# A nanobody against a YqcC-like domain, one step at a time

The target is a largely helical YqcC-like domain-containing protein from Gammaproteobacteria, and the binder is a nanobody. All structures and binding effects described here come from computation, not experiment.

Target sequence: MAVKETMQLLTQLREQLQALDLWEGTPPSPELLKSTEPFAVDTLEFHQWLQFIMIPEFEHRIHNNIALPKGFAVSPMAEESWRGKWGERRALILTLRALDELHK

Starting nanobody: QVQLQESGGGLVQAGGSLRLSCAASGRTESIYIMAWFRQTPGKEREFVAAIRRVLDIELYADSVKGRLTISRGNAKNTVSLQMNVLKPDDTAVYYCAAKSPGDRNGPAYWGQGTQVTVSS

Folding the sequences together gives this model.
Amino acid sequence: MAVKETMQLLTQLREQLQALDLWEGTPPSPELLKSTEPFAVDTLEFHQWLQFIMIPEFEHRIHNNIALPKGFAVSPMAEESWRGKWGERRALILTLRALDELHK
Amino acid sequence: QVQLQESGGGLVQAGGSLRLSCAASGRTESIYIMAWFRQTPGKEREFVAAIRRVLDIELYADSVKGRLTISRGNAKNTVSLQMNVLKPDDTAVYYCAAKSPGDRNGPAYWGQGTQVTVSS
Repeated sequence: MAVKETMQLLTQLREQLQALDLWEGTPPSPELLKSTEPFAVDTLEFHQWLQFIMIPEFEHRIHNNIALPKGFAVSPMAEESWRGKWGERRALILTLRALDELHK
Repeated sequence: QVQLQESGGGLVQAGGSLRLSCAASGRTESIYIMAWFRQTPGKEREFVAAIRRVLDIELYADSVKGRLTISRGNAKNTVSLQMNVLKPDDTAVYYCAAKSPGDRNGPAYWGQGTQVTVSS
């Protein structure tokens, strides 16, 4: 049940990112993703983190029948990251809120 | 708006173990990474370990891999640092740090630090 709905929300999230020109064609360098300097490496914008880390990991876990974390809260991260931009990114925030609710 | 409180520091003999804890309070919903740093007097703060929320991705400095383990604590917005096979070189003030998305070049939140002293 949750798997089908999760995939639908991830697809919706990807399409919304693309519509806002927030889906990038070139991934960040591997060094940026694996550095032991977490605050410097975590200079990824929140939309890059969604595209290159969260969405692929969720899809990987779903494909391999691996449990997703329970009780996570991605929508507050989005709200903080996109402070001042909630109007233009409202659809994204609502989709992430639905994802949070689905995996409560 | 985020406050961090470290605990668990102290004096331990070489080869011993210690578990540090850090609790975040305030506007914690936006925190996506929590980390431990350490500092010896006269030196710069050194990264030790970090954990990214949601998927609990762990990061470690090479100097501590295999001996120190970061994990999510039992309480919400808490992280722990399990320190095994401690050496005198591990003596330092250990700081908890946290960061929100969108602060990629902004200041992190820092705790006040907890002293770890490893005696011979």

Residues are numbered sequentially along each chain, not by an antibody scheme.

The starting design uses all three of its binding loops (CDRs) and part of its framework. The target's Pro38 and Phe39 nestle against nonpolar binder residues, including Ile33, Phe37, Phe47 and Leu59. In CDR2, Val54 and Leu55 cover a patch that includes the target's Trp49, Phe58, Pro69 and Phe72. In CDR3, Pro101 rests on the target's Phe46 and Met77. The binder's Arg52 and Arg104 form salt bridges with the target's Asp42 and Glu45, respectively.

Each step changes the nanobody and compares the result with the parent, the best design up to that point.

## Step 1: isoleucine 57 to methionine

Ile57, in CDR2, only grazes the target's Ile53. With methionine in its place, computed binding is essentially unchanged, and the parent stays. The new side chain makes the same glancing contact, so one nonpolar residue seems to serve as well as the other.

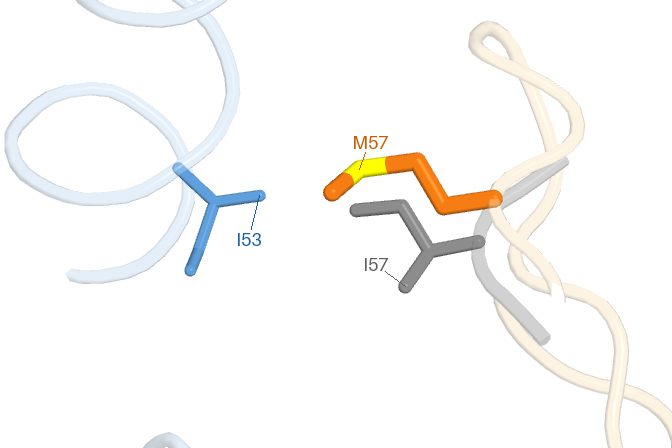
Isoleucine 57 to methionine beside the target's Ile53, with the old side chain in gray, the new one in orange and the target's residues in blue. Throughout, dashed lines are the polar contacts of just the one model drawn; the text goes by what most predictions agree on, which may be fewer bonds.

## Step 2: isoleucine 33 to leucine, serine 100 to glycine, alanine 108 to valine

Ile33 lies against the target's Pro38 and Phe39, Ala108 also touches Phe39, and Ser100 has no stable partner. The variant is predicted to bind about as tightly as the parent and is not kept.

Leu33 trades the target's Pro38 for Asp42, but both it and Val108 still meet Phe39, while Gly100 remains unengaged. These conservative changes probably preserve the nonpolar cover around that ring.

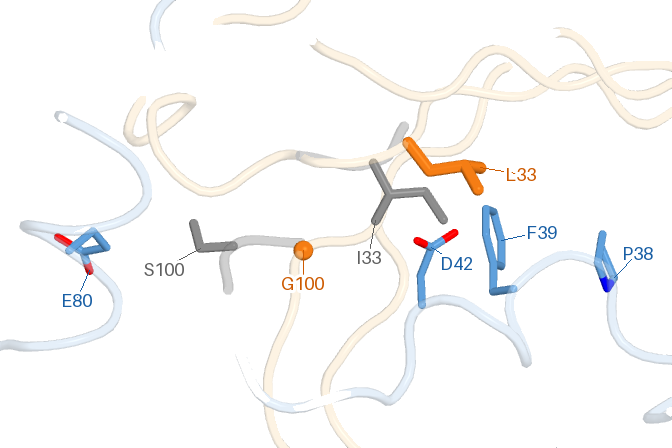
Isoleucine 33 to leucine and serine 100 to glycine, with the target's Pro38, Phe39, Asp42 and Glu80.

## Step 3: arginine 53 to glycine, arginine 104 to proline

Arg53 brushes the target's Trp49, while Arg104 lies along Thr43 and forms its salt bridge with Glu45. Together the changes are predicted to destabilize the complex, and both are dropped.

The variant has no reliable pose from which to read contacts. Proline cannot make the salt bridge and glycine may loosen CDR2, but either could be responsible.

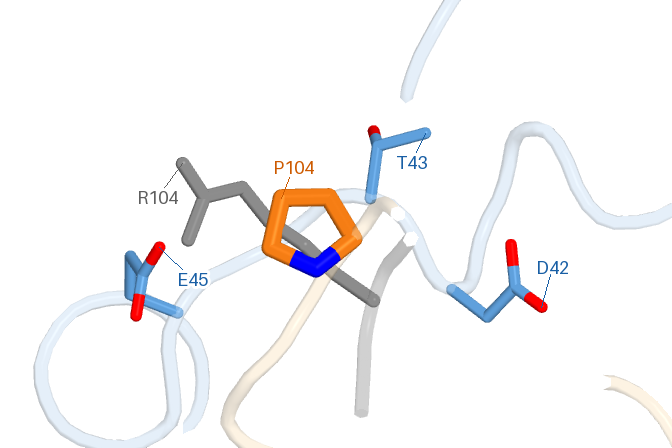
Arginine 104 to proline, with the target's Asp42, Thr43 and Glu45.

## Step 4: alanine 50 to isoleucine, leucine 55 to lysine

Ala50 touches the target's Pro38, and Leu55 sits among its Glu57, Phe58 and Pro69. Computed binding goes down, so the parent stands.

Again the placement of the binder is uncertain. Isoleucine might crowd the target's Pro38, or lysine might bring a charge into a mostly nonpolar site. This pair cannot separate the two explanations.

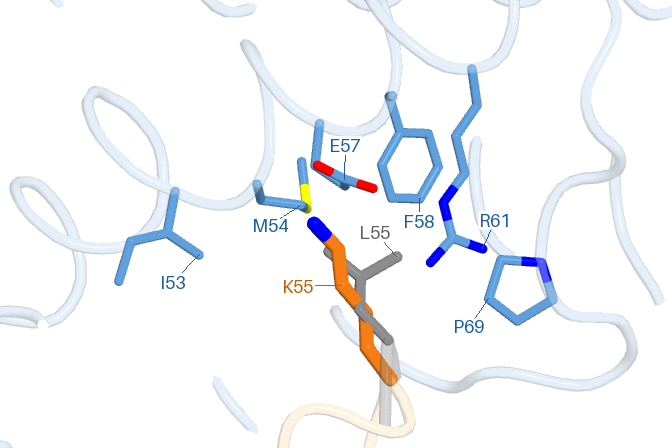
Leucine 55 to lysine, with the variant laid onto the parent's pose near the target's Ile53, Met54, Glu57, Phe58, Arg61 and Pro69.

## Step 5: leucine 59 to asparagine, proline 101 to phenylalanine

Leu59 rests on the target's Pro38, and Pro101 on its Phe46 and Met77. This variant is predicted to bind much more tightly and becomes the parent.

Asn59 hydrogen-bonds to the target's Ser35. Phe101 keeps the proline's partners and also reaches the target's Glu45 and Trp49. A large ring filling a hollow lined with aromatic residues and methionine is a plausible source of the gain, although the two changes are not tested apart.

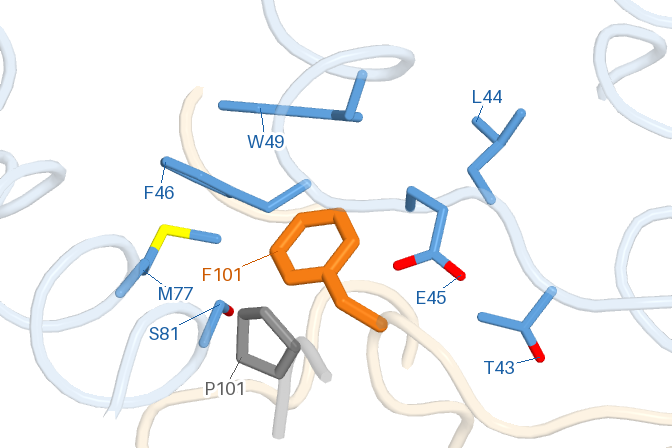
Proline 101 to phenylalanine, with the target's Thr43, Leu44, Glu45, Phe46, Trp49, Met77 and Ser81.

## Step 6: isoleucine 57 to alanine, asparagine 59 to tyrosine, phenylalanine 101 to leucine

In the new parent, Ile57 touches the target's Glu57, Asn59 bonds to its Ser35, and Phe101 occupies the aromatic hollow. Computed binding falls steeply, and none of the changes is retained.

Neither Ala57 nor Tyr59 holds a lasting contact. Leu101 still meets the target's Phe46 and Trp49 but no longer Glu45 or Met77. All three positions lose contact, so each may contribute.

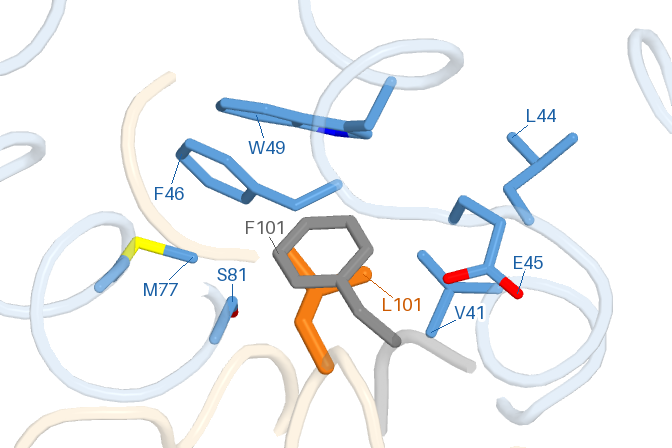
Phenylalanine 101 to leucine, with the target's Val41, Leu44, Glu45, Phe46, Trp49, Met77 and Ser81.

## Step 7: aspartate 103 to proline

Asp103 hydrogen-bonds to the target's Thr43 through its backbone. Proline is predicted neither to stabilize nor to destabilize the complex, and the parent is unchanged.

Pro103 gives up that bonding and only skims the target's Thr43 and Glu45. Other contacts reshuffle, with the binder's Tyr32 gaining a hydrogen bond to the target's Trp49, so gains and losses may cancel.

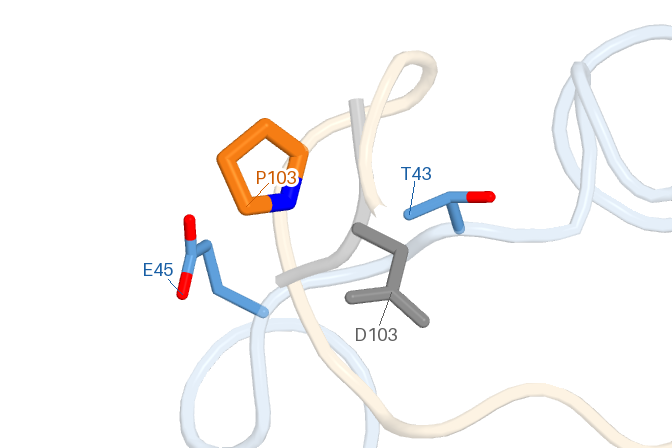
Aspartate 103 to proline, with the target's Thr43 and Glu45.

## Step 8: leucine 55 to lysine

Leu55 now lies against the target's Glu57, Phe58, Arg61 and Pro69. Changing it alone is predicted to destabilize the complex severely, and the leucine stays.

The nanobody adopts a different pose, in which Lys55 merely grazes the target's His60. The site apparently needs a nonpolar side chain, and a neighboring glutamate is not enough to accommodate a positive charge, perhaps because the target's Arg61 is also close.

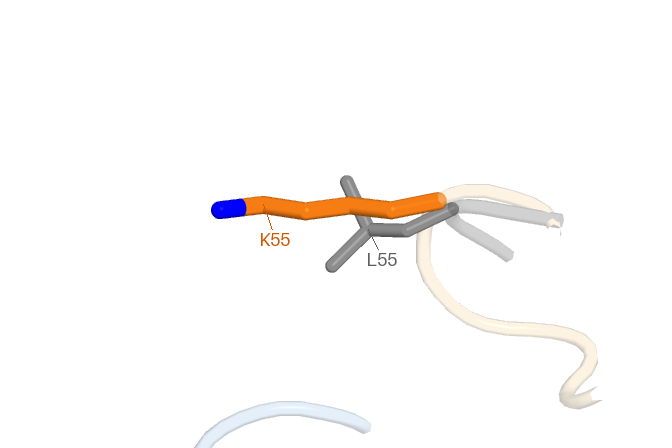
Leucine 55 to lysine, with the parent laid onto the new pose and no target residue near enough to be drawn.

## Step 9: arginine 27 to serine, tyrosine 32 to arginine, arginine 53 to lysine

Arg27 forms a salt bridge with the target's Glu80, though it is also near the like-charged Arg83. Tyr32 lies on the target's Thr43 and Leu44 and bonds to the Leu44 backbone, while Arg53 touches Met77. The variant is predicted to bind more weakly and is set aside.

Arg32 gains a salt bridge with the target's Asp42, but Ser27 and Lys53 make only faint contact. The binder's Lys99 and Gly102 also lose their hydrogen bonds to the target's backbone. The new ion pair does not appear to repay these losses.

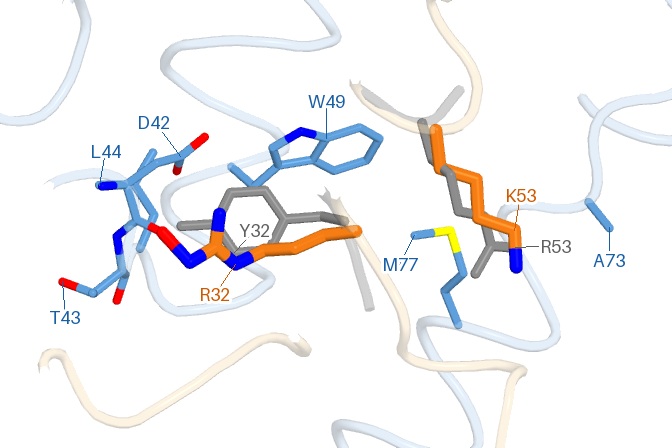
Tyrosine 32 to arginine and arginine 53 to lysine, with the target's Asp42, Thr43, Leu44, Trp49, Ala73 and Met77.

## Step 10: arginine 52 to valine

In this parent, Arg52 no longer pairs with the target's Asp42, and instead bonds to the backbone of Lys34 and leans on Ser35. Valine is predicted to stabilize the complex and is carried forward.

Val52 itself scarcely reaches the target's Trp49, so its own contacts do not explain the gain. Elsewhere, the binder's Phe47 meets the target's Thr36 and Leu55 meets Met54, while Arg53 and Val54 leave Met77. Removing a long, charged side chain may let the surfaces settle together better.

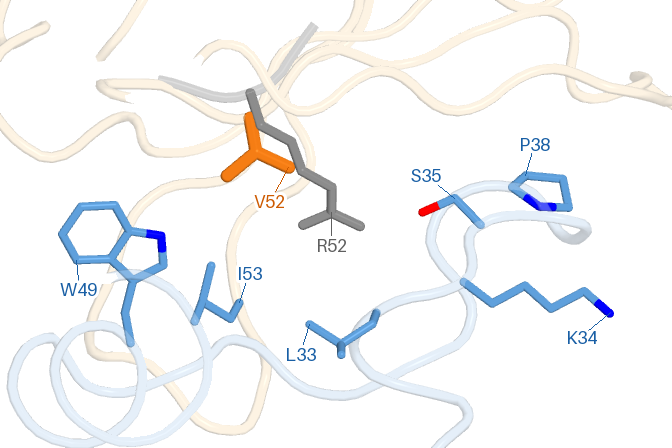
Arginine 52 to valine, with the target's Leu33, Lys34, Ser35, Pro38, Trp49 and Ile53.

## Step 11: lysine 99 to methionine, phenylalanine 101 to asparagine

Lys99 lies on the target's Phe39 and bonds to the backbone of Val41, and Phe101 sits in its hollow. Computed binding drops sharply, so the parent is retained.

The pose shifts. Met99 still touches the target's Phe39 but cannot offer lysine's hydrogen bond, and Asn101 leaves the hollow for Ser81. The binder's Ala97 and Ala108 come away from Phe39 as well, suggesting that the pair of changes unseats CDR3.

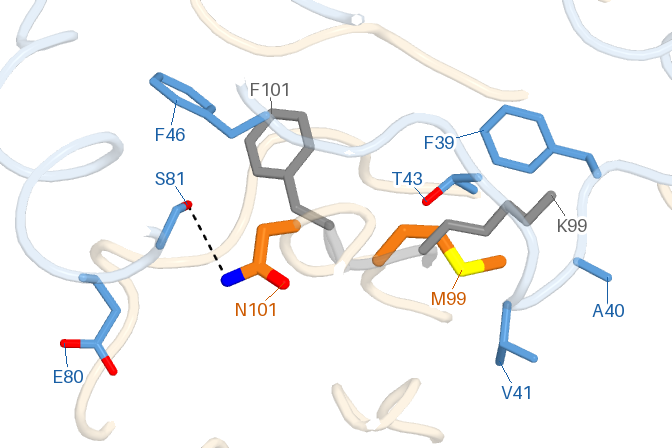
Lysine 99 to methionine and phenylalanine 101 to asparagine, with the target's Phe39, Ala40, Val41, Thr43, Phe46, Glu80 and Ser81.

## Step 12: aspartate 103 to proline

This change returns in the Val52 parent, where the Asp103 backbone still bonds to the target's Thr43. Computed binding holds level, and the change is not adopted.

Pro103 makes only light contact, but the backbones of the binder's Asn105 and Gly106 now bond to the target's Asp42 and Thr43, respectively. The loop seems able to replace the bond it loses.

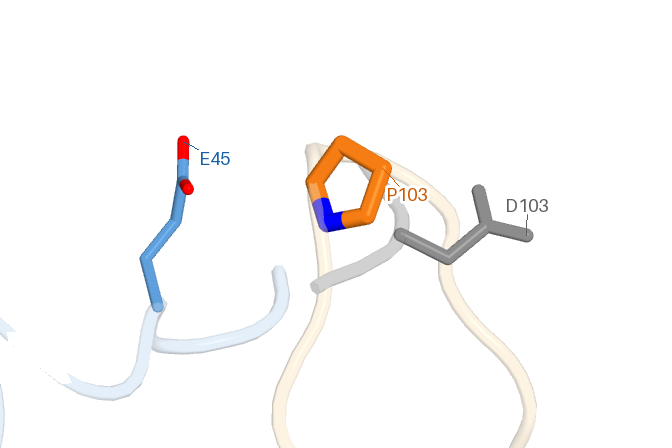
Aspartate 103 to proline, next to the target's Glu45.

## Step 13: glycine 102 to tyrosine

Gly102 forms a backbone-to-backbone hydrogen bond with the target's Leu44. Tyrosine is predicted to destabilize the complex, and the glycine remains.

Tyr102 loses that bond and only brushes the target's Glu80 and Arg83. The binder's Tyr32 also lets go of Leu44, and a regained salt bridge from Arg104 to the target's Glu45 does not compensate. Having no side chain probably allows glycine to bring the two backbones close.

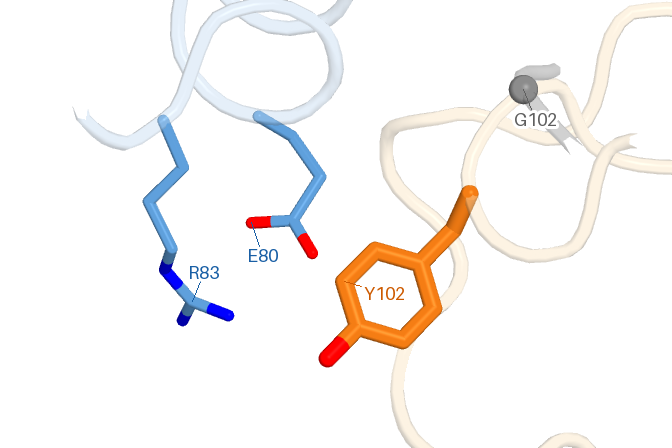
Glycine 102 to tyrosine, with the parent laid onto the new pose near the target's Glu80 and Arg83.

## Step 14: phenylalanine 101 to valine, glycine 102 to alanine

These neighbors hold the target's aromatic hollow and its Leu44 backbone, respectively. The variant is predicted to bind far more weakly and is discarded.

Val101 touches the target's Met77 and Glu80 but misses Phe46 and Trp49. Both Ala102 and the binder's Tyr32 lose their bonds to Leu44. Valine may be too short for the hollow, and even a methyl group may obstruct the backbone pairing, though their shares cannot be separated.

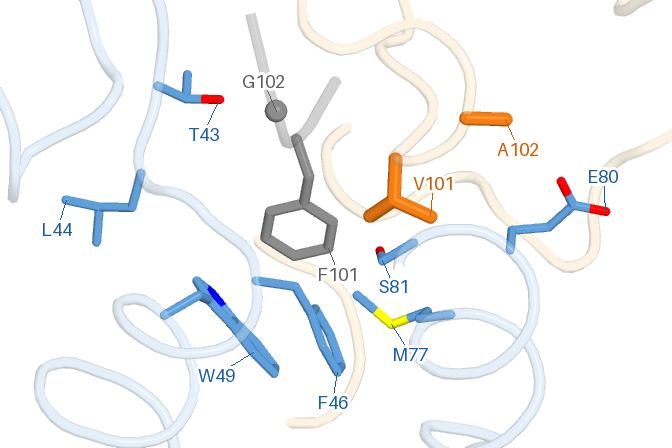
Phenylalanine 101 to valine and glycine 102 to alanine, with the target's Thr43, Leu44, Phe46, Trp49, Met77, Glu80 and Ser81.

## Step 15: asparagine 59 to leucine, aspartate 103 to proline, arginine 104 to lysine

By now Asn59 has no regular partner, Asp103 keeps its backbone bond to the target's Thr43, and Arg104 hardly reaches Asp42. Computed binding goes up substantially, and this variant becomes the parent.

Leu59, the starting residue restored, lies against the target's Leu33 and Pro38. Lys104 rests on its Asp42, while Pro103 remains at the margin. Since the proline alone made little difference, the gain probably comes from the nonpolar packing of Leu59, from Lys104, or from the combination.

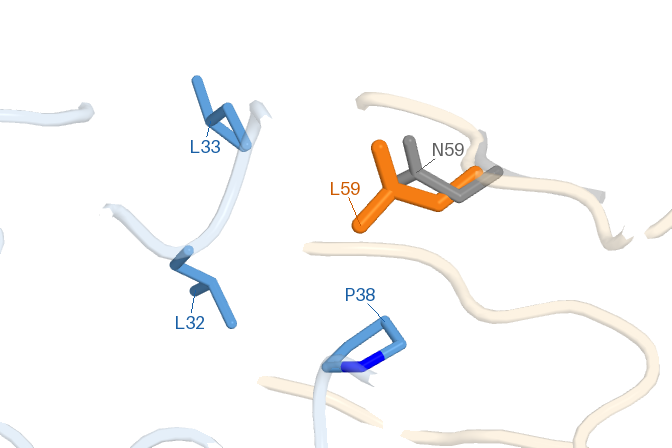
Asparagine 59 to leucine, with the target's Leu32, Leu33 and Pro38.

## Step 16: leucine 55 to arginine, glycine 102 to arginine

Leu55 contacts the target's Glu57, Phe58 and Pro69 and bonds to Arg61 through its backbone, while Gly102 pairs with Leu44. The changes are predicted to destabilize the complex greatly and are not kept.

Arg55 retains only the target's Glu57. Arg102 abandons Leu44 and bonds to the backbone of the target's Arg83, bringing like charges together. Both losses agree with the earlier single changes at these positions.

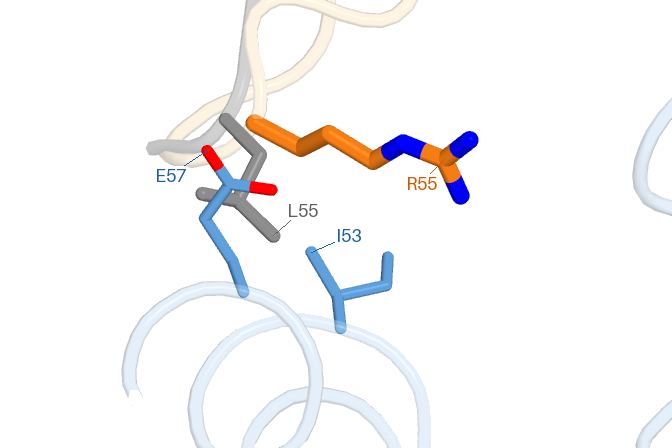
Leucine 55 to arginine, with the parent laid onto the new pose near the target's Ile53 and Glu57.

## The resulting design

The best design is the one from step 15. It differs from the start by arginine 52 to valine, proline 101 to phenylalanine, aspartate 103 to proline and arginine 104 to lysine. It is predicted to bind much more tightly than the start, with a confidently modelled interface.

Final nanobody: QVQLQESGGGLVQAGGSLRLSCAASGRTESIYIMAWFRQTPGKEREFVAAIVRVLDIELYADSVKGRLTISRGNAKNTVSLQMNVLKPDDTAVYYCAAKSFGPKNGPAYWGQGTQVTVSS

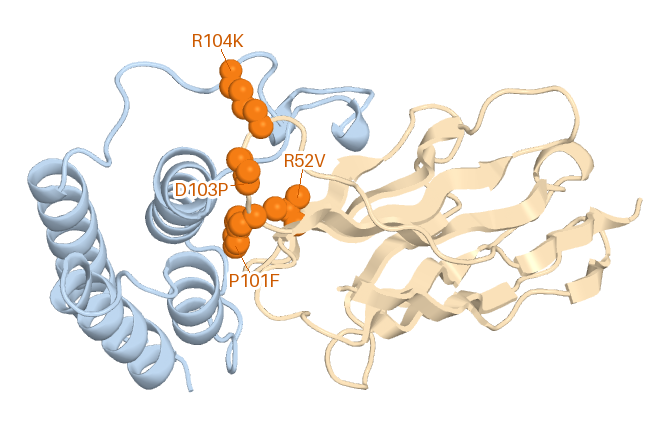
The whole final complex, with the target in pale blue, the binder in pale orange and the side chains that differ from the start as orange spheres.

## What this target wants from a binder

The predictions favor nonpolar side chains matched to three patches. The hollow formed by the target's Phe46, Trp49 and Met77 suits a large aromatic residue at binder position 101. Every variant with a smaller replacement for that phenylalanine fares much worse, though each carries other changes too. The patch around the target's Phe58 and Pro69 suits leucine at position 55, with Val54 covering the adjoining surface. The target's Leu33, Pro38 and Phe39 suit a nonpolar cradle that includes the binder's Ile33, Phe37, Phe47 and Leu59.

Between these patches, the predictions favor hydrogen bonds to the backbone of the target's loop from Val41 to Leu44, supplied by the binder's Tyr32, Lys99 and Gly102. Valine is preferred to arginine at position 52, while position 103 accepts either aspartate or proline.

The changes to avoid are a positive charge at position 55 and added bulk at position 102. In these models, a new salt bridge does not make up for lost packing and backbone hydrogen bonds.